The target was a bacterial thioesterase domain-containing protein.

Target sequence: MRKFELKRSDFSYSYKVATRWKDMDSYGHVNNATYLTYFEDARITMIKKWKLKEKSLIVASIKVDYLAQIKHPSSLEVCAKVSRVGGSSFDVLSYIFEEGGDKPVAVSTIVVVCFDYERQRPVRVFPQILEEVKE

Starting nanobody, numbered sequentially along its chain: QVQLQESGGGLVQPGGSLRLSCAASGRISSNDRMSWFRQAPGKEREFVATADTKFGTIFYADSVQGRFTVSRDNAKNTVYLQMNSLKPEDTAVYYCAIFVFYSSDRFRKYWGQGTQVTVSS

Every structure and effect described here was predicted; none was measured.

The first mutant, F99Y/D105S, had a much lower predicted affinity than the starting design. Binder Phe99 in CDR3 had rested against target Pro127, Leu130 and Glu131, while binder Asp105 only grazed target Arg84 and Val85. The added hydroxyl may have suited that largely nonpolar site poorly, but the mutant could not be placed reliably and neither swap was tested alone.

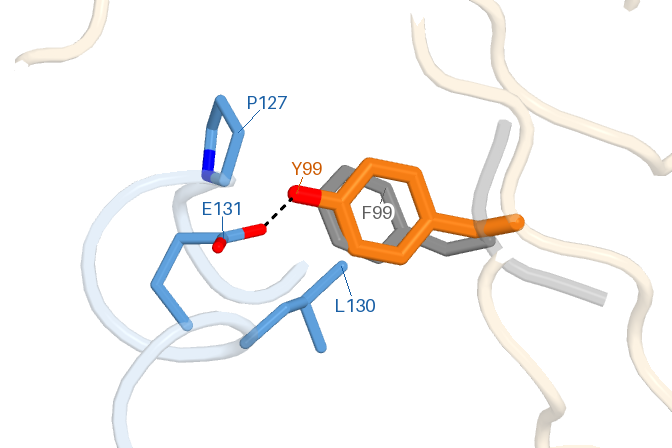
F99Y is shown with the old side chain in gray, the new in orange, and target Pro127, Leu130 and Glu131 in blue. Here and below, any dashes link polar atoms that lie close in one sampled model; the description keeps to bonds found in a majority of the models.

F107A was predicted to diminish binding sharply. The CDR3 phenylalanine had covered target Val85, Leu130 and Val133, and without it no convincing complex emerged. A methyl group was probably too small to bury this hydrophobic patch.

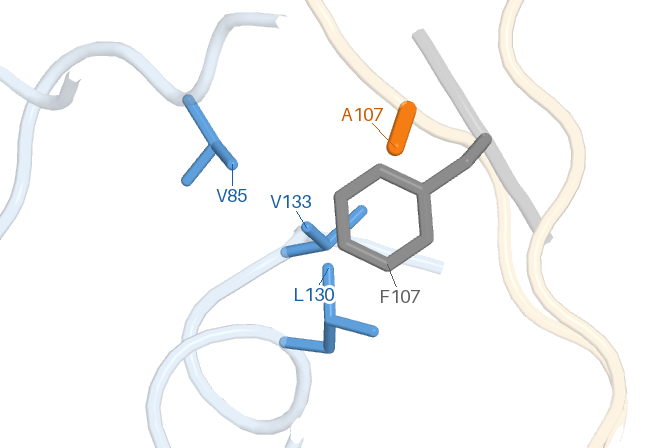
F107A is shown with target Val85, Leu130 and Val133.

F59I left predicted affinity about unchanged, and the starting design was retained. At this CDR2 position, isoleucine met target Phe126 as phenylalanine had, suggesting that the contact did not need an aromatic partner.

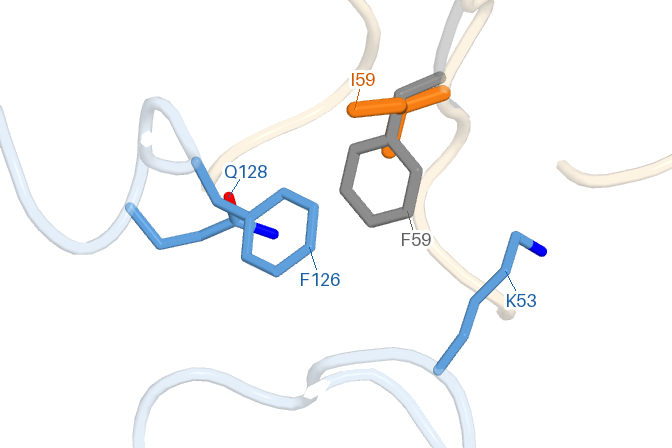
F59I appears with target Lys53, Phe126 and Gln128.

F59T/K109N was expected to be a far weaker binder. Besides altering the partner of target Phe126, it removed binder Lys109, which had hydrogen-bonded to the backbone of target Glu131 and Val133. Asparagine is shorter and uncharged, and might not have kept those bonds, though the binding mode was too uncertain to tell.

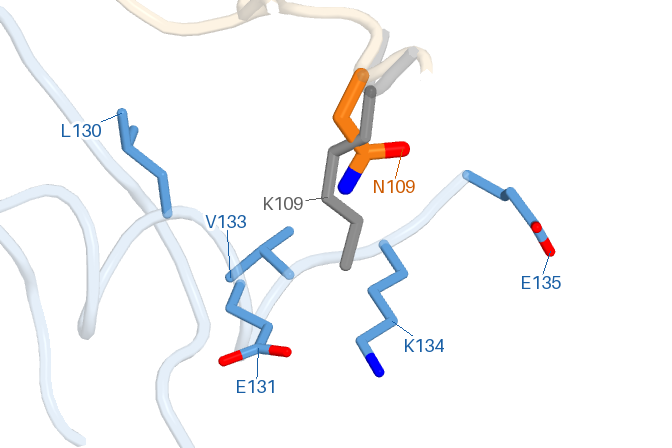
K109N is drawn with target Glu131, Val133 and Glu135.

F59L was predicted to boost binding and became the best design so far. Leucine kept the contact with target Phe126. Elsewhere, binder Asn31 gained a hydrogen bond to target Arg124, and binder Asp62 a salt bridge to target Lys53. Since isoleucine had made little difference, leucine's shape may have let the surfaces settle more favorably.

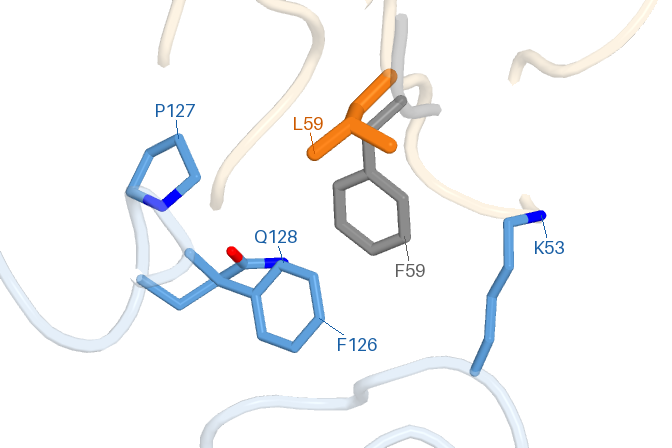
F59L is shown with target Lys53, Phe126, Pro127 and Gln128.

For S35F/K109H, predicted affinity was far lower than for the F59L design. Binder Ser35 had only skimmed target Pro127, while binder Lys109 had bonded to the target backbone. Phenylalanine could have crowded the proline, or histidine could have lacked the reach and steady charge of lysine; no dependable complex was available to distinguish these explanations.

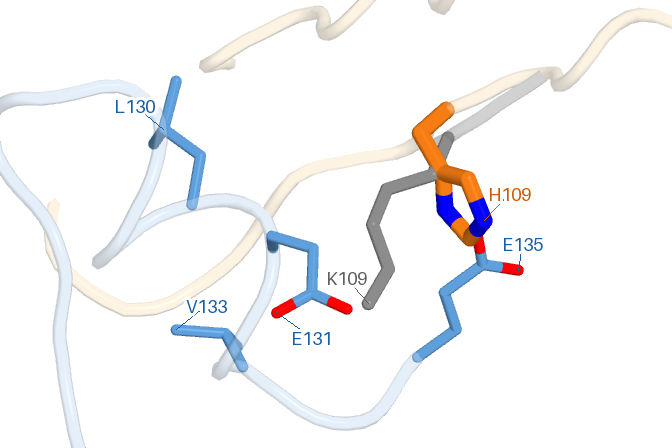
K109H is overlaid on the earlier pose, with target Glu131, Val133 and Glu135.

R33L/F101Y was expected to be a stronger binder, and both swaps joined F59L in the best design so far. Binder Arg33 in CDR1 had hydrogen-bonded to the backbone of target Val125 but placed a positive charge beside target Arg124. Leucine instead lay against target Arg124 and Pro127, and the ring at binder position 101 moved from target Leu130 to Arg124. Binder Phe55 also gained contact with target Val123, although binder Asn31 lost its recently added hydrogen bond. Relief of charge repulsion was a plausible contributor, but the swaps were not separated.

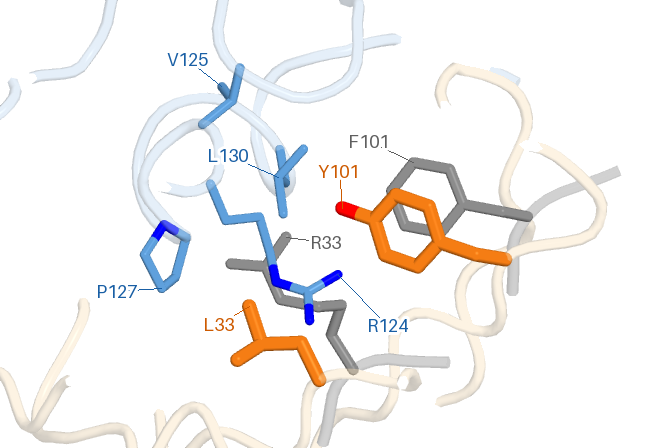
R33L/F101Y appears with target Arg124, Val125, Pro127 and Leu130.

F55I/F99V was predicted to diminish binding greatly. Binder Phe55 had leaned on target Val123 and Arg124, and binder Phe99 on target Leu130 and Glu131. The nanobody shifted, so that its Ile55 met target Val113, its Val99 had no lasting partner, and its Arg45 lost a salt bridge to target Glu131. The smaller, branched side chains apparently could not together hold the original orientation.

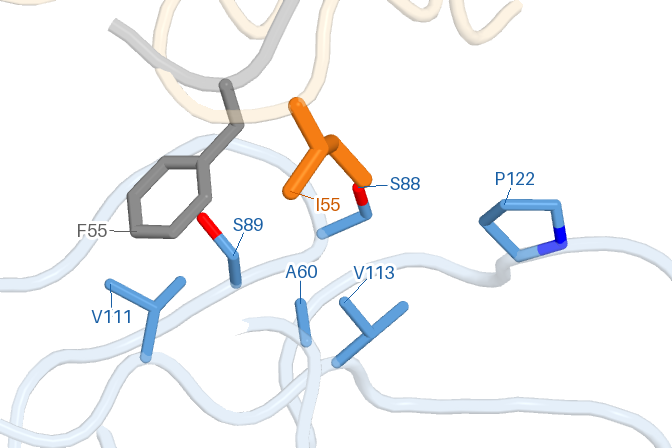
F55I is shown with the old binder overlaid on the new pose, alongside target Ser88, Val113 and Pro122.

Y101I/D105T gave a much lower predicted affinity than the best design so far. Binder Tyr101 had touched target Arg124, and binder Asp105 target Gly86. The mutant had no well-defined placement, and those earlier contacts did not explain so large a drop.

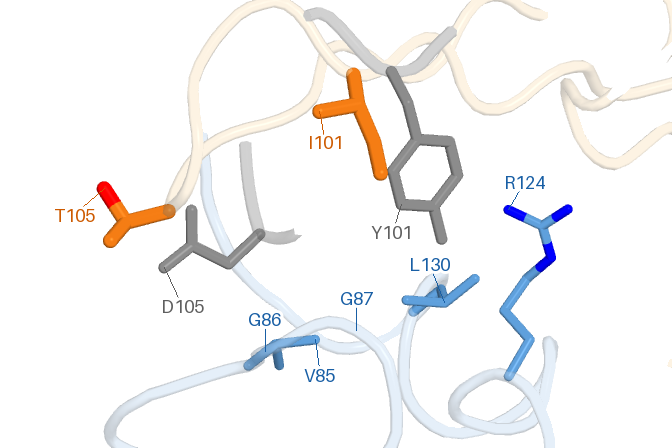
Y101I/D105T is superimposed on the earlier pose, with target Val85, Gly86 and Arg124.

S35Q/D52P was expected to be a much weaker binder. It enlarged the small residue near target Pro127 and removed binder Asp52, the CDR2 salt-bridge partner of target Arg124. Proline cannot supply that charge and may have distorted the loop, while glutamine may have caused crowding. The modelled complex was too uncertain to confirm either idea.

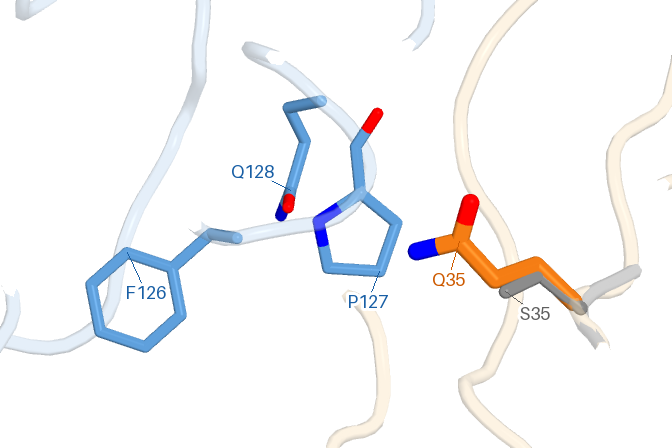
S35Q is overlaid on the earlier pose, with target Phe126, Pro127 and Gln128.

With L33I/L59V, predicted affinity was far lower. Binder Ile33 kept leucine's contact with target Arg124 but not with Pro127, and binder Val59 no longer held target Phe126. Binder Tyr101 and Asp105 also lost contacts, and gains by its Ser35, Phe99 and Phe107 did not compensate. Both new side chains branch next to the backbone, suggesting that shape and reach mattered as well as hydrophobicity.

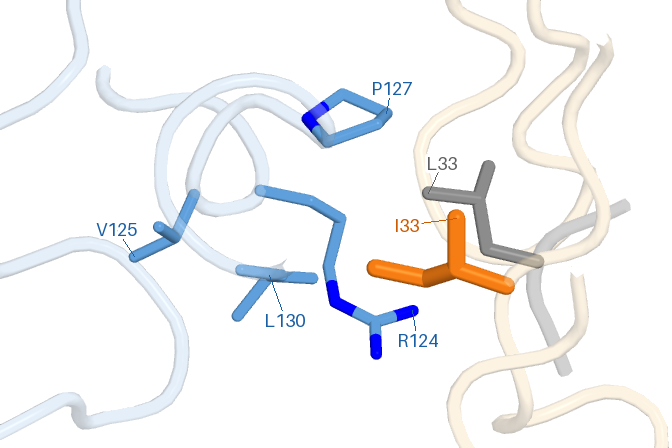
L33I is drawn with target Arg124, Val125, Pro127 and Leu130.

S35F/T50I was predicted to diminish binding severely. Binder Thr50 had sat against target Pro127, with binder Ser35 just brushing it. Added bulk may have left the proline too little room, although no trustworthy arrangement was obtained for the mutant.

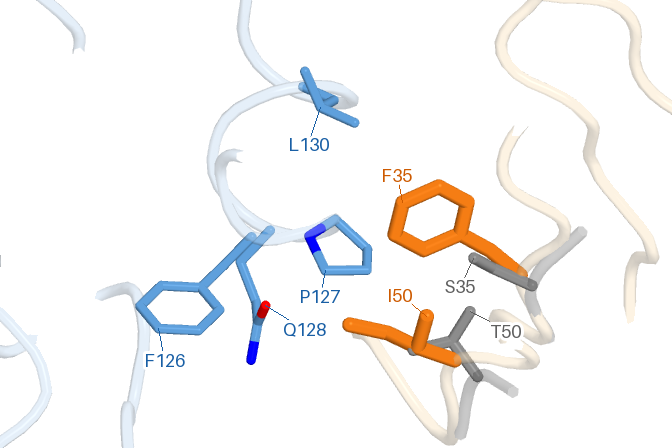
S35F/T50I is superimposed on the earlier pose, with target Phe126, Pro127 and Gln128.

F55L was expected to be a weaker binder than the best design so far. Leucine still reached target Val123 and Arg124, but binder Asp52 lost its close packing with that arginine. The flat phenylalanine ring may have positioned the arginine better.

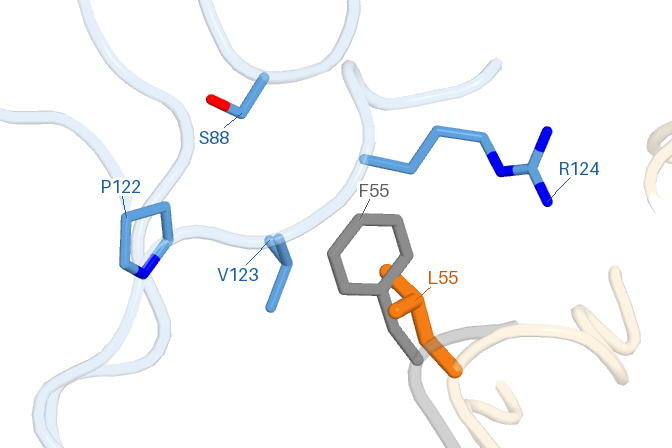
F55L appears with target Pro122, Val123 and Arg124.

D52P/F55D had a far lower predicted affinity. Binder Pro52 made no persistent contact where aspartate had paired with target Arg124. Binder position 55 left target Val123 and Arg124 to form a salt bridge with target Arg119, which apparently could not make up for these losses.

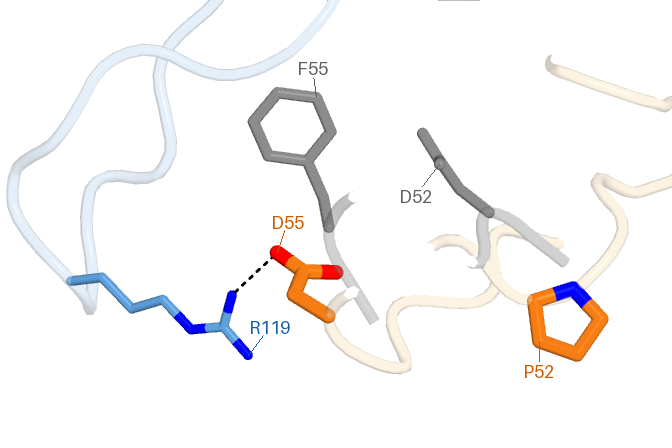
D52P/F55D is shown with target Arg119, with the old binder overlaid on the new pose.

F55S was predicted to diminish binding. Serine kept neither of the ring's contacts with target Val123 and Arg124. Binder Asp52 again lost packing against the arginine, although binder Asn31 gained a hydrogen bond to it. Together with F55L, this pointed to a preference for an aromatic side chain here.

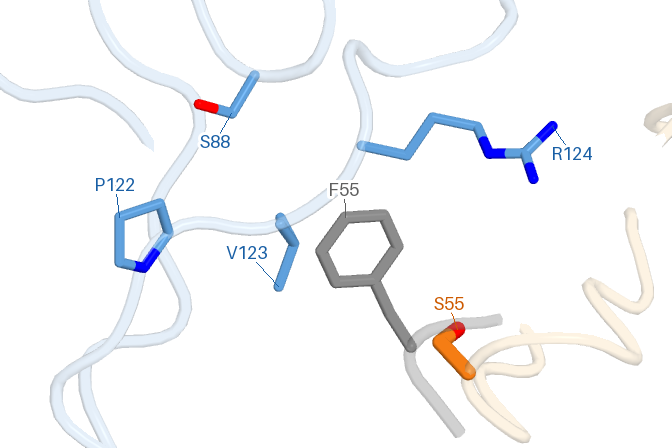
F55S is drawn with target Pro122, Val123 and Arg124.

For N31D/Y101S, predicted affinity was higher, and both swaps were kept. Binder Asp31 retained asparagine's backbone hydrogen bond to target Arg124, whereas binder Ser101 gave up tyrosine's contact with that residue. Binder Phe107 regained target Val133, and binder Asp105 left target Gly86. A negative charge near the arginine may have helped, but position 31 formed no salt bridge, and neither swap could be credited alone.

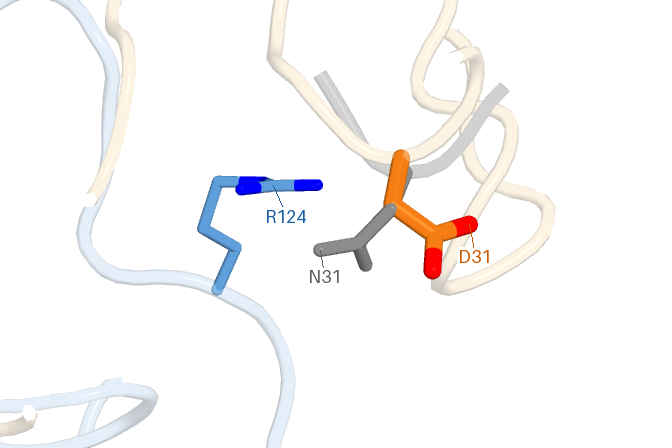
N31D is shown with target Arg124.

The best design overall carried N31D/R33L/F59L/F101S and was expected to be a far stronger binder than the starting nanobody, with a confidently modelled interface.

Final sequence: QVQLQESGGGLVQPGGSLRLSCAASGRISSDDLMSWFRQAPGKEREFVATADTKFGTILYADSVQGRFTVSRDNAKNTVYLQMNSLKPEDTAVYYCAIFVSYSSDRFRKYWGQGTQVTVSS

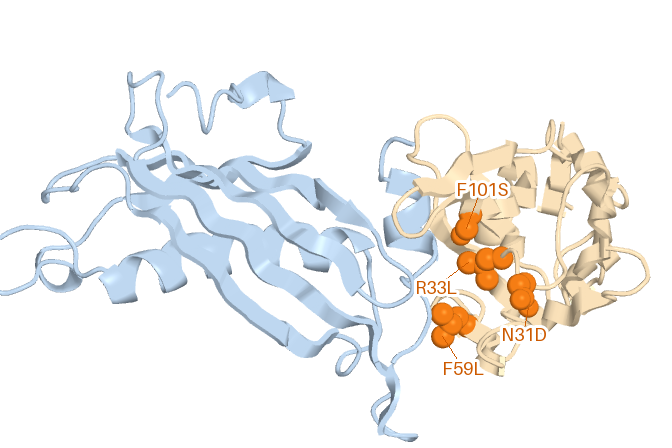
The whole final complex is shown with the target in pale blue, the binder in pale orange and the N31D/R33L/F59L/F101S side chains as orange spheres.

Overall, the predictions favored a binder that combined hydrophobic cover with complementary charge along the target's C-terminal stretch. Around target Arg124, they favored an acidic Asp52, an aromatic Phe55 and an uncharged Leu33 in the binder, accompanied by Asp31. Target Phe126 was best matched by leucine at binder position 59, and the target patch of Val85, Leu130 and Val133 by the large ring of binder Phe107. The best design also kept Phe99 against target Leu130 and Glu131, and the long, positive Lys109 bonded to the target backbone. Its framework contributed aromatic Phe37, Phe47 and Trp111 around target Pro127 and Glu131, while its Arg45 and Asp105 formed salt bridges with target Glu131 and Arg84, respectively. Binder position 101 did not need a ring in this design.

The predictions argued most directly against shrinking binder Phe107 or Phe55. With less certainty, because the swaps came in pairs, they disfavored a positive charge at binder position 33, extra bulk at 35 and 50, isoleucine at 33 combined with valine at 59, and the replacements tried for Asp52, Phe99, Asp105 and Lys109.